# Side-chain replacements in a minibinder against Enterococcus deoxyribonuclease I

The target was deoxyribonuclease I from Enterococcus, possibly a single domain of it. Its binding site spanned helices and loops, mixing aromatic side chains with polar amides and positively charged arginines.

Target sequence: MQERTIKEIYQRLLFHQGPSGWWPANSKVEILLGAILVQNTNWQNAARSLENLKVATDFTPKRLCQLSQGEIRDLIRPSGFYQNKSRGIKELLVFLDNWDFNYGKIADYYGENLRKVLLQLHGIGEETADVLLLYVFDQVVFVADTYARRLFANLGMNSQTYRQLANQIDLVEFTLTEAQDFHGQIDEFGKEWLRGKDRFGESFLADILLIGKKEDHE

Starting minibinder, 70 residues: SPFDLYYLNFHFLGIDPDDPDKLAVQFDYEDEDGDEKVVQLTVPNDNGGGEELTEEQEDEAQRKFEEAIQ

Folding the sequences together gives this model.
């Protein structure tokens, strides 16, 4: 067993898998829309909805904010759950429009309260809120998604819930780029080794003993 | 992650032809072995759901899907 910190686990993921390239988008507007659209479905469906939105609005804040919820709903049908997703998208767009889509000012104003504010939007759960913090608001945060919970459970953590894992992981030594890549690395690792039947013991992380984890809990 | 997939496709099929008090939906999904599967479910048609599902009917459909695939 080789003792490794969280940062060293990231470095091993990067070495074996190469850069993840996450989030594959041309703008933060595309990312924030995609984060909602992909909930409970696949990237191909989210991409079809994004293309419809791009044709209708060119992803400009003005044109996006002119769409009614019903118009958004009709454009995003490929993603499924389009009543909930259209309400969530509309609420997020209204919130951003109040700040002229100035993500830096939003982050500076709310500080540590930004996550709570995002969670109050319809259809925005803990995972989506942390994705928005990480990729749109440029905050170094850990996304404790299902693959992350499975990975760290195999590394010996009690990580059955989003909050349990999130409270134990601290990315203090990560840059923003590394934190974003770490999220993508975990997804790629999970798809190969942790989807369906657990194959962790066959993976390149099977010989790792995690050390230096955060011990404070909420 | 937002990329943890519960379904490959979601289809609203309309009013159940055998029970007008139900709306039918279909989920295409990928099981643990990577095999594509289909499950069809119904939700109550108690909000005048002829053309579109409501948010509440979507939530019910998701809950039933999760129960069906465990």
């Amino acid at each position: 067993m080789q003792e490794r910190t969280i940062k060293e686990i990231y470095q091993r993921l990067l070495f074996h898998q190469g850069p993840s390239g996450w989030w594959p988008a041309n703008s933060k507007v595309e990312i924030l829309l995609g984060a909602i659209l992909v909930q409970n479905t696949n990237w191909q469906n989210a991409a079809r909805s994004l293309e419809n939105l791009k044709v209708a609005t060119d992803f400009t804040p003005k044109r996006l904010c002119q769409l009614s919820q019903g118009e958004i709903r009709d454009l995003i049908r490929p993603s499924g759950f389009y009543q909930n997703k259209s309400r969530g998208i509309k609420e997020l767009l209204v919130f951003l429009d109040n700040w002229d889509f100035n993500y830096g000012k939003i982050a500076d104003y709310y500080g540590e309260n930004l996550r709570k504010v995002l969670l109050q939007l319809h259809g925005i759960g803990e995972e989506t809120a942390d994705v928005l913090l990480l990729y749109v608001f440029d905050q170094v945060v850990f996304v404790a998604d299902t693959y992350a919970r499975r990975l760290f459970a195999n590394l010996g953590m009690n990580s059955q819930t989003y909050r349990q894992l999130a409270n134990q992981i601290d990315l203090v030594e990560f840059t923003l780029t590394e934190a974003q890549d770490f999220h993508g690395q975990i997804d790629e690792f999970g798809k190969e080794w942790l989807r369906g039947k657990d194959r962790f013991g066959e993976s390149f992380l099977a010989d790792i003993l995690l050390i230096g984890k955060k011990e404070d809990h909420e | 992650s937002p990329f943890d997939l519960y379904y490959l496709n979601f289809h609203f099929l309309g009013i159940d032809p055998d029970d007008p008090d139900k709306l039918a939906v279909q989920f295409d999904y990928e099981d643990e072995d990577g095999d594509e599967k289909v499950v069809q479910l119904t939700v109550p048609n108690d909000n005048g759901g002829g053309e579109e599902l409501t948010e509440e009917q979507e939530d019910e459909a998701q809950r039933k899907f999760e129960e069906a695939i465990q």

All structures and outcomes here were computed, so statements about binding reflect predicted interface quality, untested by experiment.

Initially, the binder's N-terminal loop lay along target Val38 to Asn45, while its helix met target Phe81, Gln83, Asn84 and Arg87. Each step altered the parent sequence, meaning the best design so far, and was compared with it.

## Step 1: Q62L

Predicted affinity rose with Q62L, in the binder's helix. Gln62 had rested against target Phe81; leucine kept that contact and also reached target Asn40, suggesting that a nonpolar side chain suited this spot. The binder shifted, and its backbone pairing moved from Tyr7 with target Asn40 to Leu8 with target Asn42. The replacement was kept.

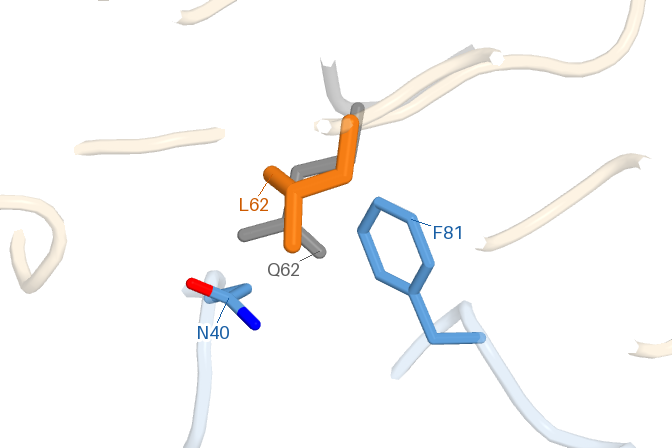
Q62L beside target Asn40 and Phe81, with the old side chain gray, the new one orange and target residues blue. The close-ups each come from a single predicted structure, whose polar contacts are dashed; the description keeps to bonds found in a majority of the models.

## Step 2: E30H

E30H, in the second strand, lowered predicted affinity and was discarded. Glu30 had formed a salt bridge with target Arg195, whereas the largely neutral histidine found no lasting partner. The binder also moved, losing the backbone pairing between its Leu8 and target Asn42. Either loss could have contributed.

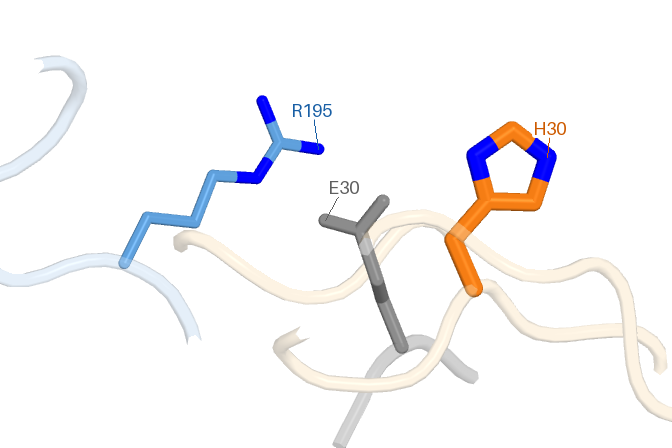
E30H near target Arg195.

## Step 3: E32V and E55Y

With E32V and E55Y, the design was far less likely to bind, by the model. In the parent sequence, loop residue Glu32 paired backbones with target Gly196, and helix residue Glu55 lay against target Gln83 and Asn84 while forming a salt bridge with Arg87. The variant could not be placed reliably. Losing that bridge was a plausible cause, but the replacements were not separated, and neither was kept.

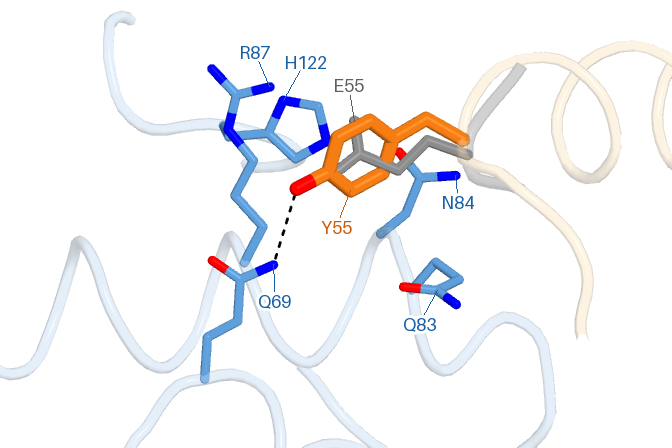
E55Y among target Gln83, Asn84, Arg87 and His122.

## Step 4: Y7F and L53R

The loop replacements Y7F and L53R gave lower predicted affinity. Tyr7 had grazed target Asn42, whereas Phe7 leaned on target Arg195. Arg53 preserved the backbone hydrogen bond to target Gln83 and added packing and hydrogen bonding with Tyr82. These added contacts did not explain the decline, and the parent sequence stood.

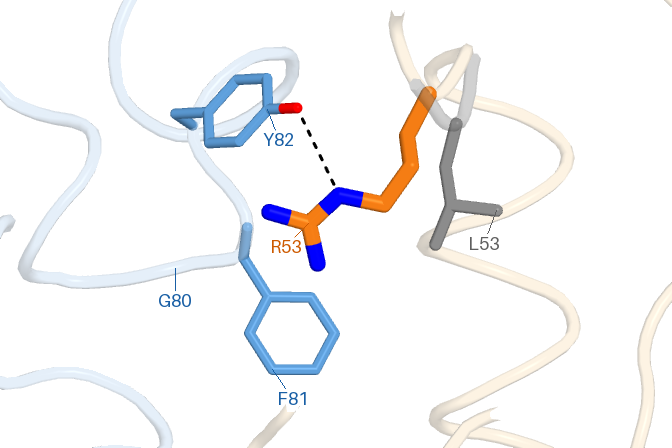
L53R beside target Gly80, Phe81 and Tyr82.

## Step 5: L5P and Y6F

Predicted affinity was higher after L5P and Y6F, and both were carried forward. Neither of the old loop residues had engaged the target consistently. Now the Pro5 backbone hydrogen-bonded to target Tyr147, and Phe6 packed against target Thr146 and Arg150. Proline may have stiffened the loop, and phenylalanine may have been easier to bury than tyrosine, but the gain belonged to the pair.

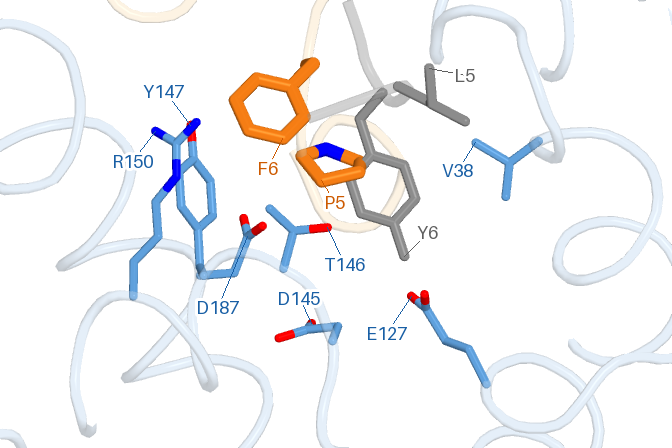
L5P and Y6F near target Thr146, Tyr147 and Arg150.

## Step 6: E58R

E58R, in the helix, made predicted affinity fall steeply and was rejected. Glu58 had lain against target Phe81 and Gln83, hydrogen-bonding to the backbone of Tyr82, Gln83 and Asn84 and to the Asn84 side chain. Backbone NH groups suit a carboxylate, which accepts hydrogen bonds. Arginine, a longer and positively charged donor, probably could not substitute, and the model found no dependable placement for the variant.

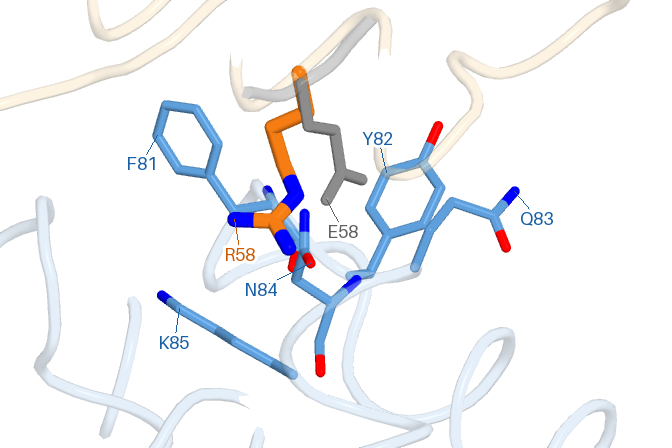
E58R laid onto the earlier design's pose, beside target Phe81 through Lys85.

## Step 7: E30I

E30I left predicted affinity essentially unchanged, so Glu30 stayed. Isoleucine gave up the salt bridge and only brushed target Arg195. However, the binder shifted, and its Asp4 formed a salt bridge with that arginine instead. Such compensation might explain why isoleucine was tolerated where histidine was not.

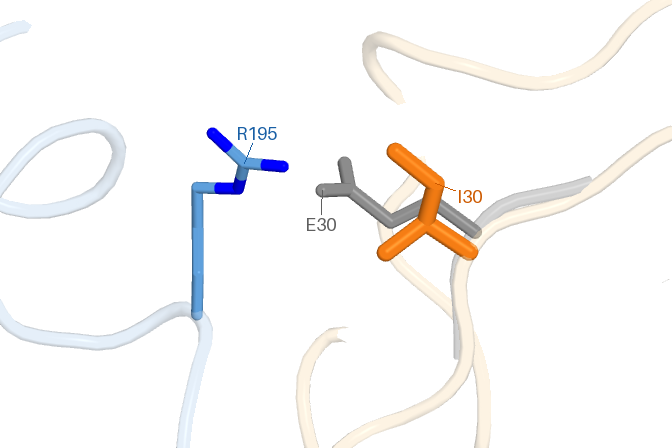
E30I near target Arg195.

## Step 8: F10S

F10S, in the first strand, made the design more likely to bind, by the model, and entered the parent sequence. Both residues touched target Phe81. Elsewhere, binder Pro2 left target Trp22 and Trp23 for a backbone hydrogen bond to Lys191, and binder Glu52 exchanged a salt bridge with target Arg73 for a hydrogen bond to Tyr82. The smaller side chain may have let the interface settle differently.

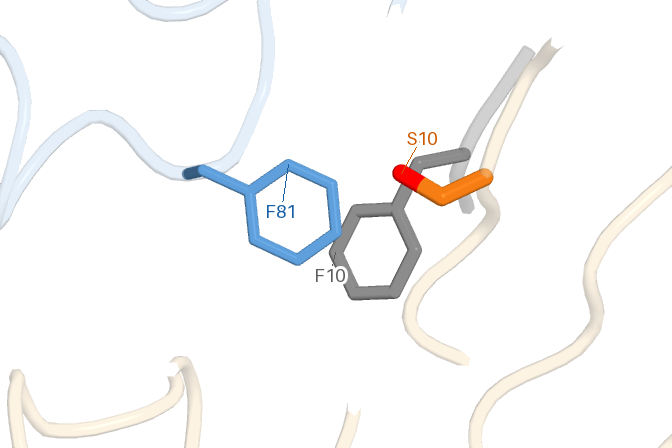
F10S beside target Phe81.

## Step 9: L8T

Predicted affinity fell with the loop replacement L8T. Leu8 had covered target Asn40 and Thr41 while its backbone hydrogen-bonded to Asn42. Threonine retained only the Asn40 contact, and the binder moved. Shorter and branched nearer the backbone, it perhaps supported this loop arrangement less well. Leu8 remained.

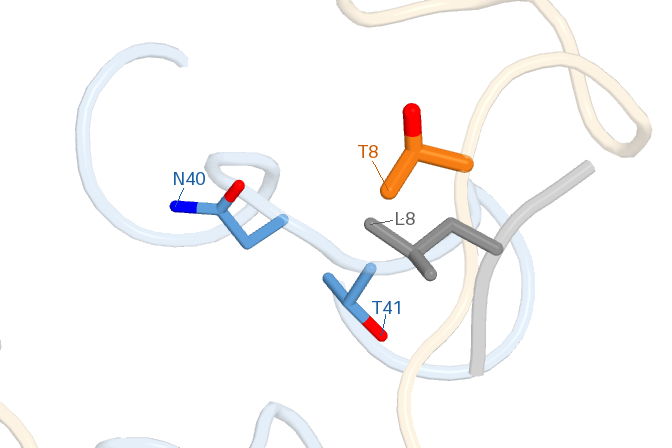
L8T beside target Asn40 and Thr41.

## Step 10: P5F and E55R

Together, P5F and E55R gave much lower predicted affinity, and both were dropped. Phe5 lost proline's packing against target Tyr147. Arg55 still touched target Gln83 and Asn84, but put a positive charge near Arg87 where the salt bridge had been. Repulsion was a reasonable suspect, although here too Glu55 was not replaced alone.

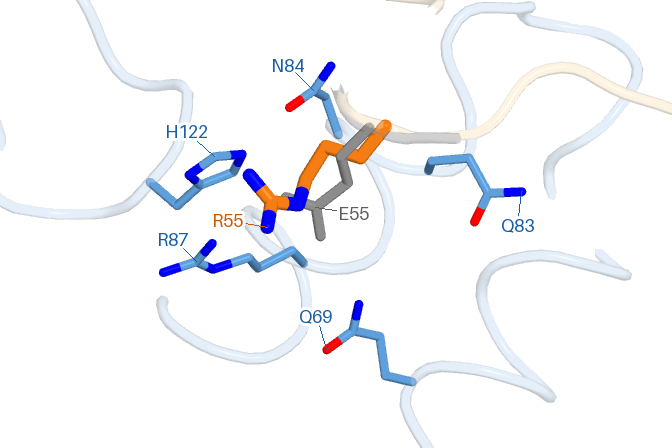
E55R among target Gln83, Asn84, Arg87 and His122.

## Step 11: G34S

After G34S, in the third strand, predicted affinity fell sharply, so glycine was retained. Gly34 had skimmed target Gly196, and serine made similarly faint contact with Arg195 and Gly196. Contacts elsewhere were both gained and lost, without clearly explaining so large a fall. Glycine may have allowed a backbone shape that serine disfavored.

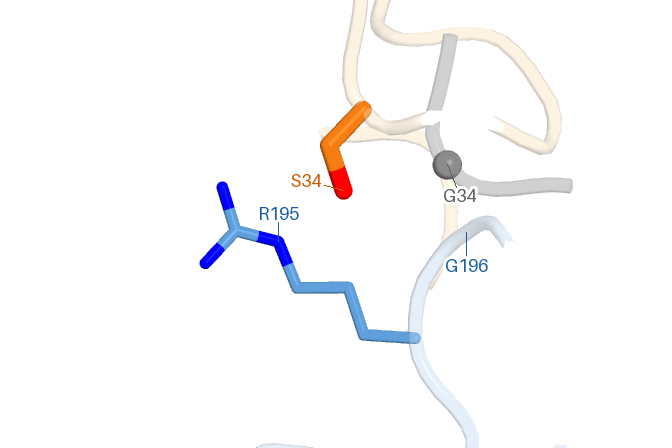
G34S near target Arg195 and Gly196.

## Step 12: P2F

Predicted affinity held about level with P2F, which was not adopted. The Pro2 backbone hydrogen bond to target Lys191 gave way to glancing contacts with Thr146, Arg149 and Arg150. As the binder shifted, its Pro5 paired backbones with target Trp43, while its Phe3 left target Trp22 and Pro24. Gains and losses apparently balanced.

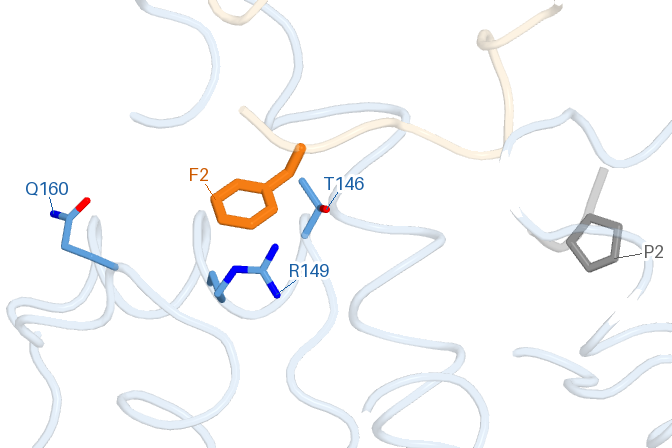
P2F near target Thr146, Arg149 and Gln160, with the old binder laid onto the new pose.

## Step 13: L62Q

The reversion L62Q made the design much less likely to bind, by the model. Glutamine still met target Phe81, but replaced leucine's packing against target Asn40 with a hydrogen bond. That bond may not have repaid the cost of removing water from the amide. Leu62 stayed.

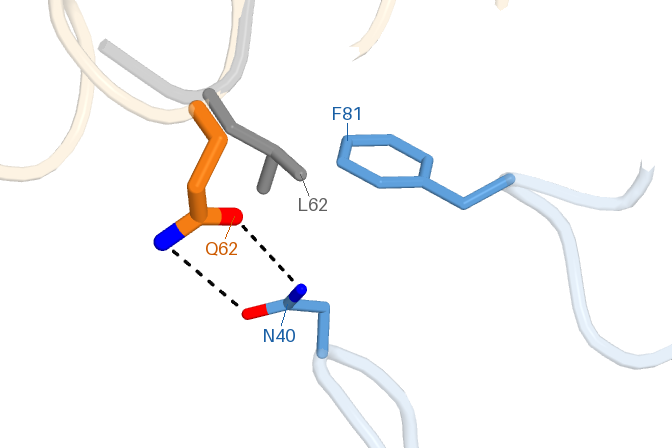
L62Q beside target Asn40 and Phe81.

## Step 14: P2F and D59S

Combining P2F with D59S raised predicted affinity, and both joined the parent sequence. Phe2 lost the backbone bond to target Lys191 and only grazed Asn40. In the helix, Ser59 hydrogen-bonded to target Asn84 as aspartate had, but without the charge. The binder shifted, bringing its Phe3 against target Asp145 and its Glu32 against target Arg150. Since P2F alone had been neutral, D59S probably mattered, either by itself or in combination.

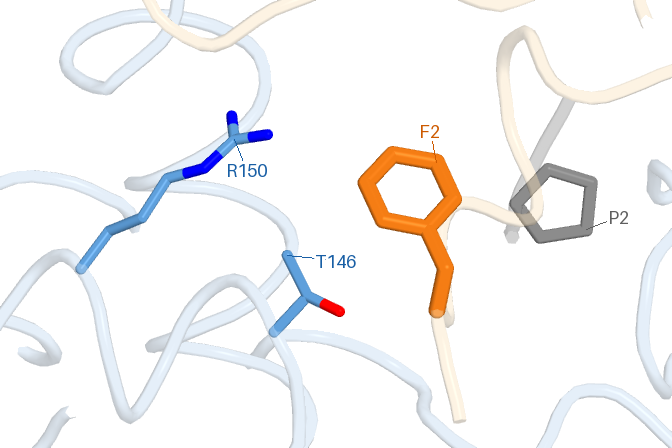
P2F near target Thr146 and Arg150, with the old binder laid onto the new pose.

## Step 15: L62Q

On the updated parent sequence, L62Q again gave far lower predicted affinity and was rejected. Glutamine packed against target Asn40 and Phe81, as leucine had, and even added a hydrogen bond to Asn40. With the same neighbors in reach, the result pointed to leucine's nonpolar character as the useful feature.

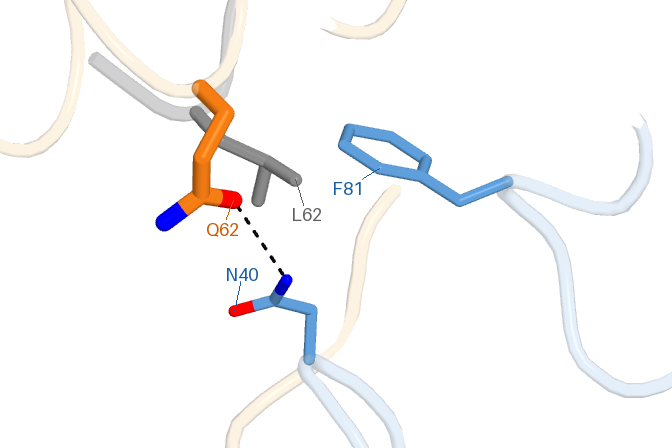
L62Q with target Asn40 and Phe81.

## Step 16: F6Y and S10F

Predicted affinity was lower with F6Y and S10F, and neither was kept. Phe6 had nestled among target Trp22, Trp43, Tyr147 and Lys191, whereas Tyr6 retained only Trp43. Position 10 touched target Phe81 either way. The added hydroxyl may have fitted poorly among the aromatic rings, but S10F also undid an earlier gain, so the cause remained uncertain.

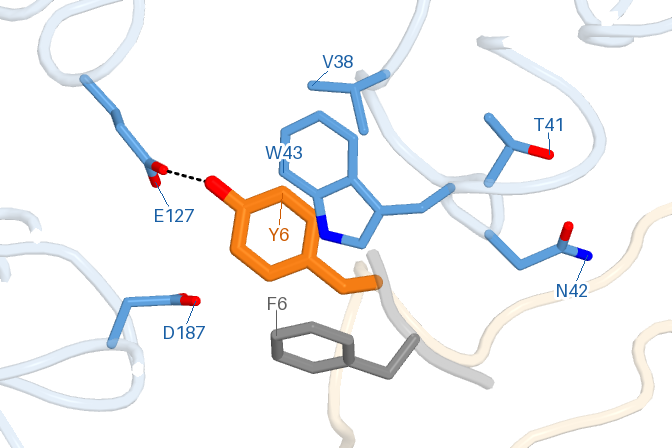
F6Y near target Val38, Trp43, Glu127 and Asp187, with the old binder laid onto the new pose.

## The resulting design

The best design came from step 14 and carried P2F, L5P, Y6F, F10S, D59S and Q62L. Its predicted affinity was far higher than the starting design's, and its interface was modelled with confidence.

Final sequence: SFFDPFYLNSHFLGIDPDDPDKLAVQFDYEDEDGDEKVVQLTVPNDNGGGEELTEEQESEALRKFEEAIQ

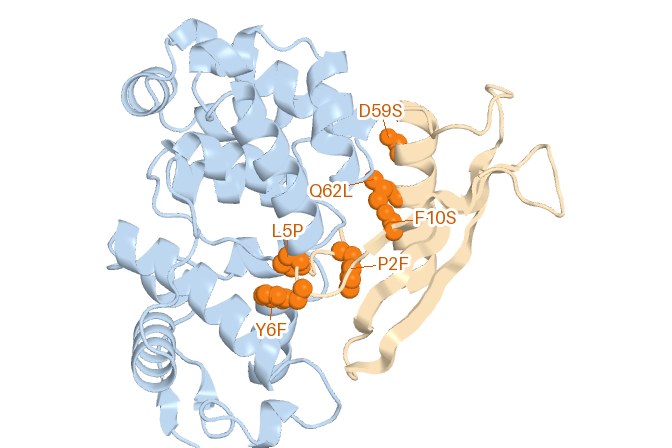
The whole final complex, with the target pale blue, the binder pale orange and side chains that differ from the start as orange spheres.

## What the predictions favor against this target

On the binder's helix, the predictions favored nonpolar Leu62 against target Asn40 and Phe81, and acidic Glu58 facing the target backbone from Tyr82 to Asn84. Glu55 opposite target Arg87, and small, neutral Ser59 beside target Asn84, also appeared favorable, though that evidence came from paired replacements.

In the N-terminal region, the preferred binder had Pro5 against target Trp43, aromatic Phe6 among target Trp22, Trp43 and Tyr147, Leu8 along target Asn40 to Asn42, and small Ser10 beside target Phe81. Target Arg195 seemed to benefit from an acidic partner, though not necessarily binder Glu30.

The predictions argued against glutamine at binder position 62, arginine at 58 and probably 55, threonine at 8, histidine at 30, a bulky ring at 10 and serine in place of Gly34. Added contacts alone were no guarantee of higher predicted affinity.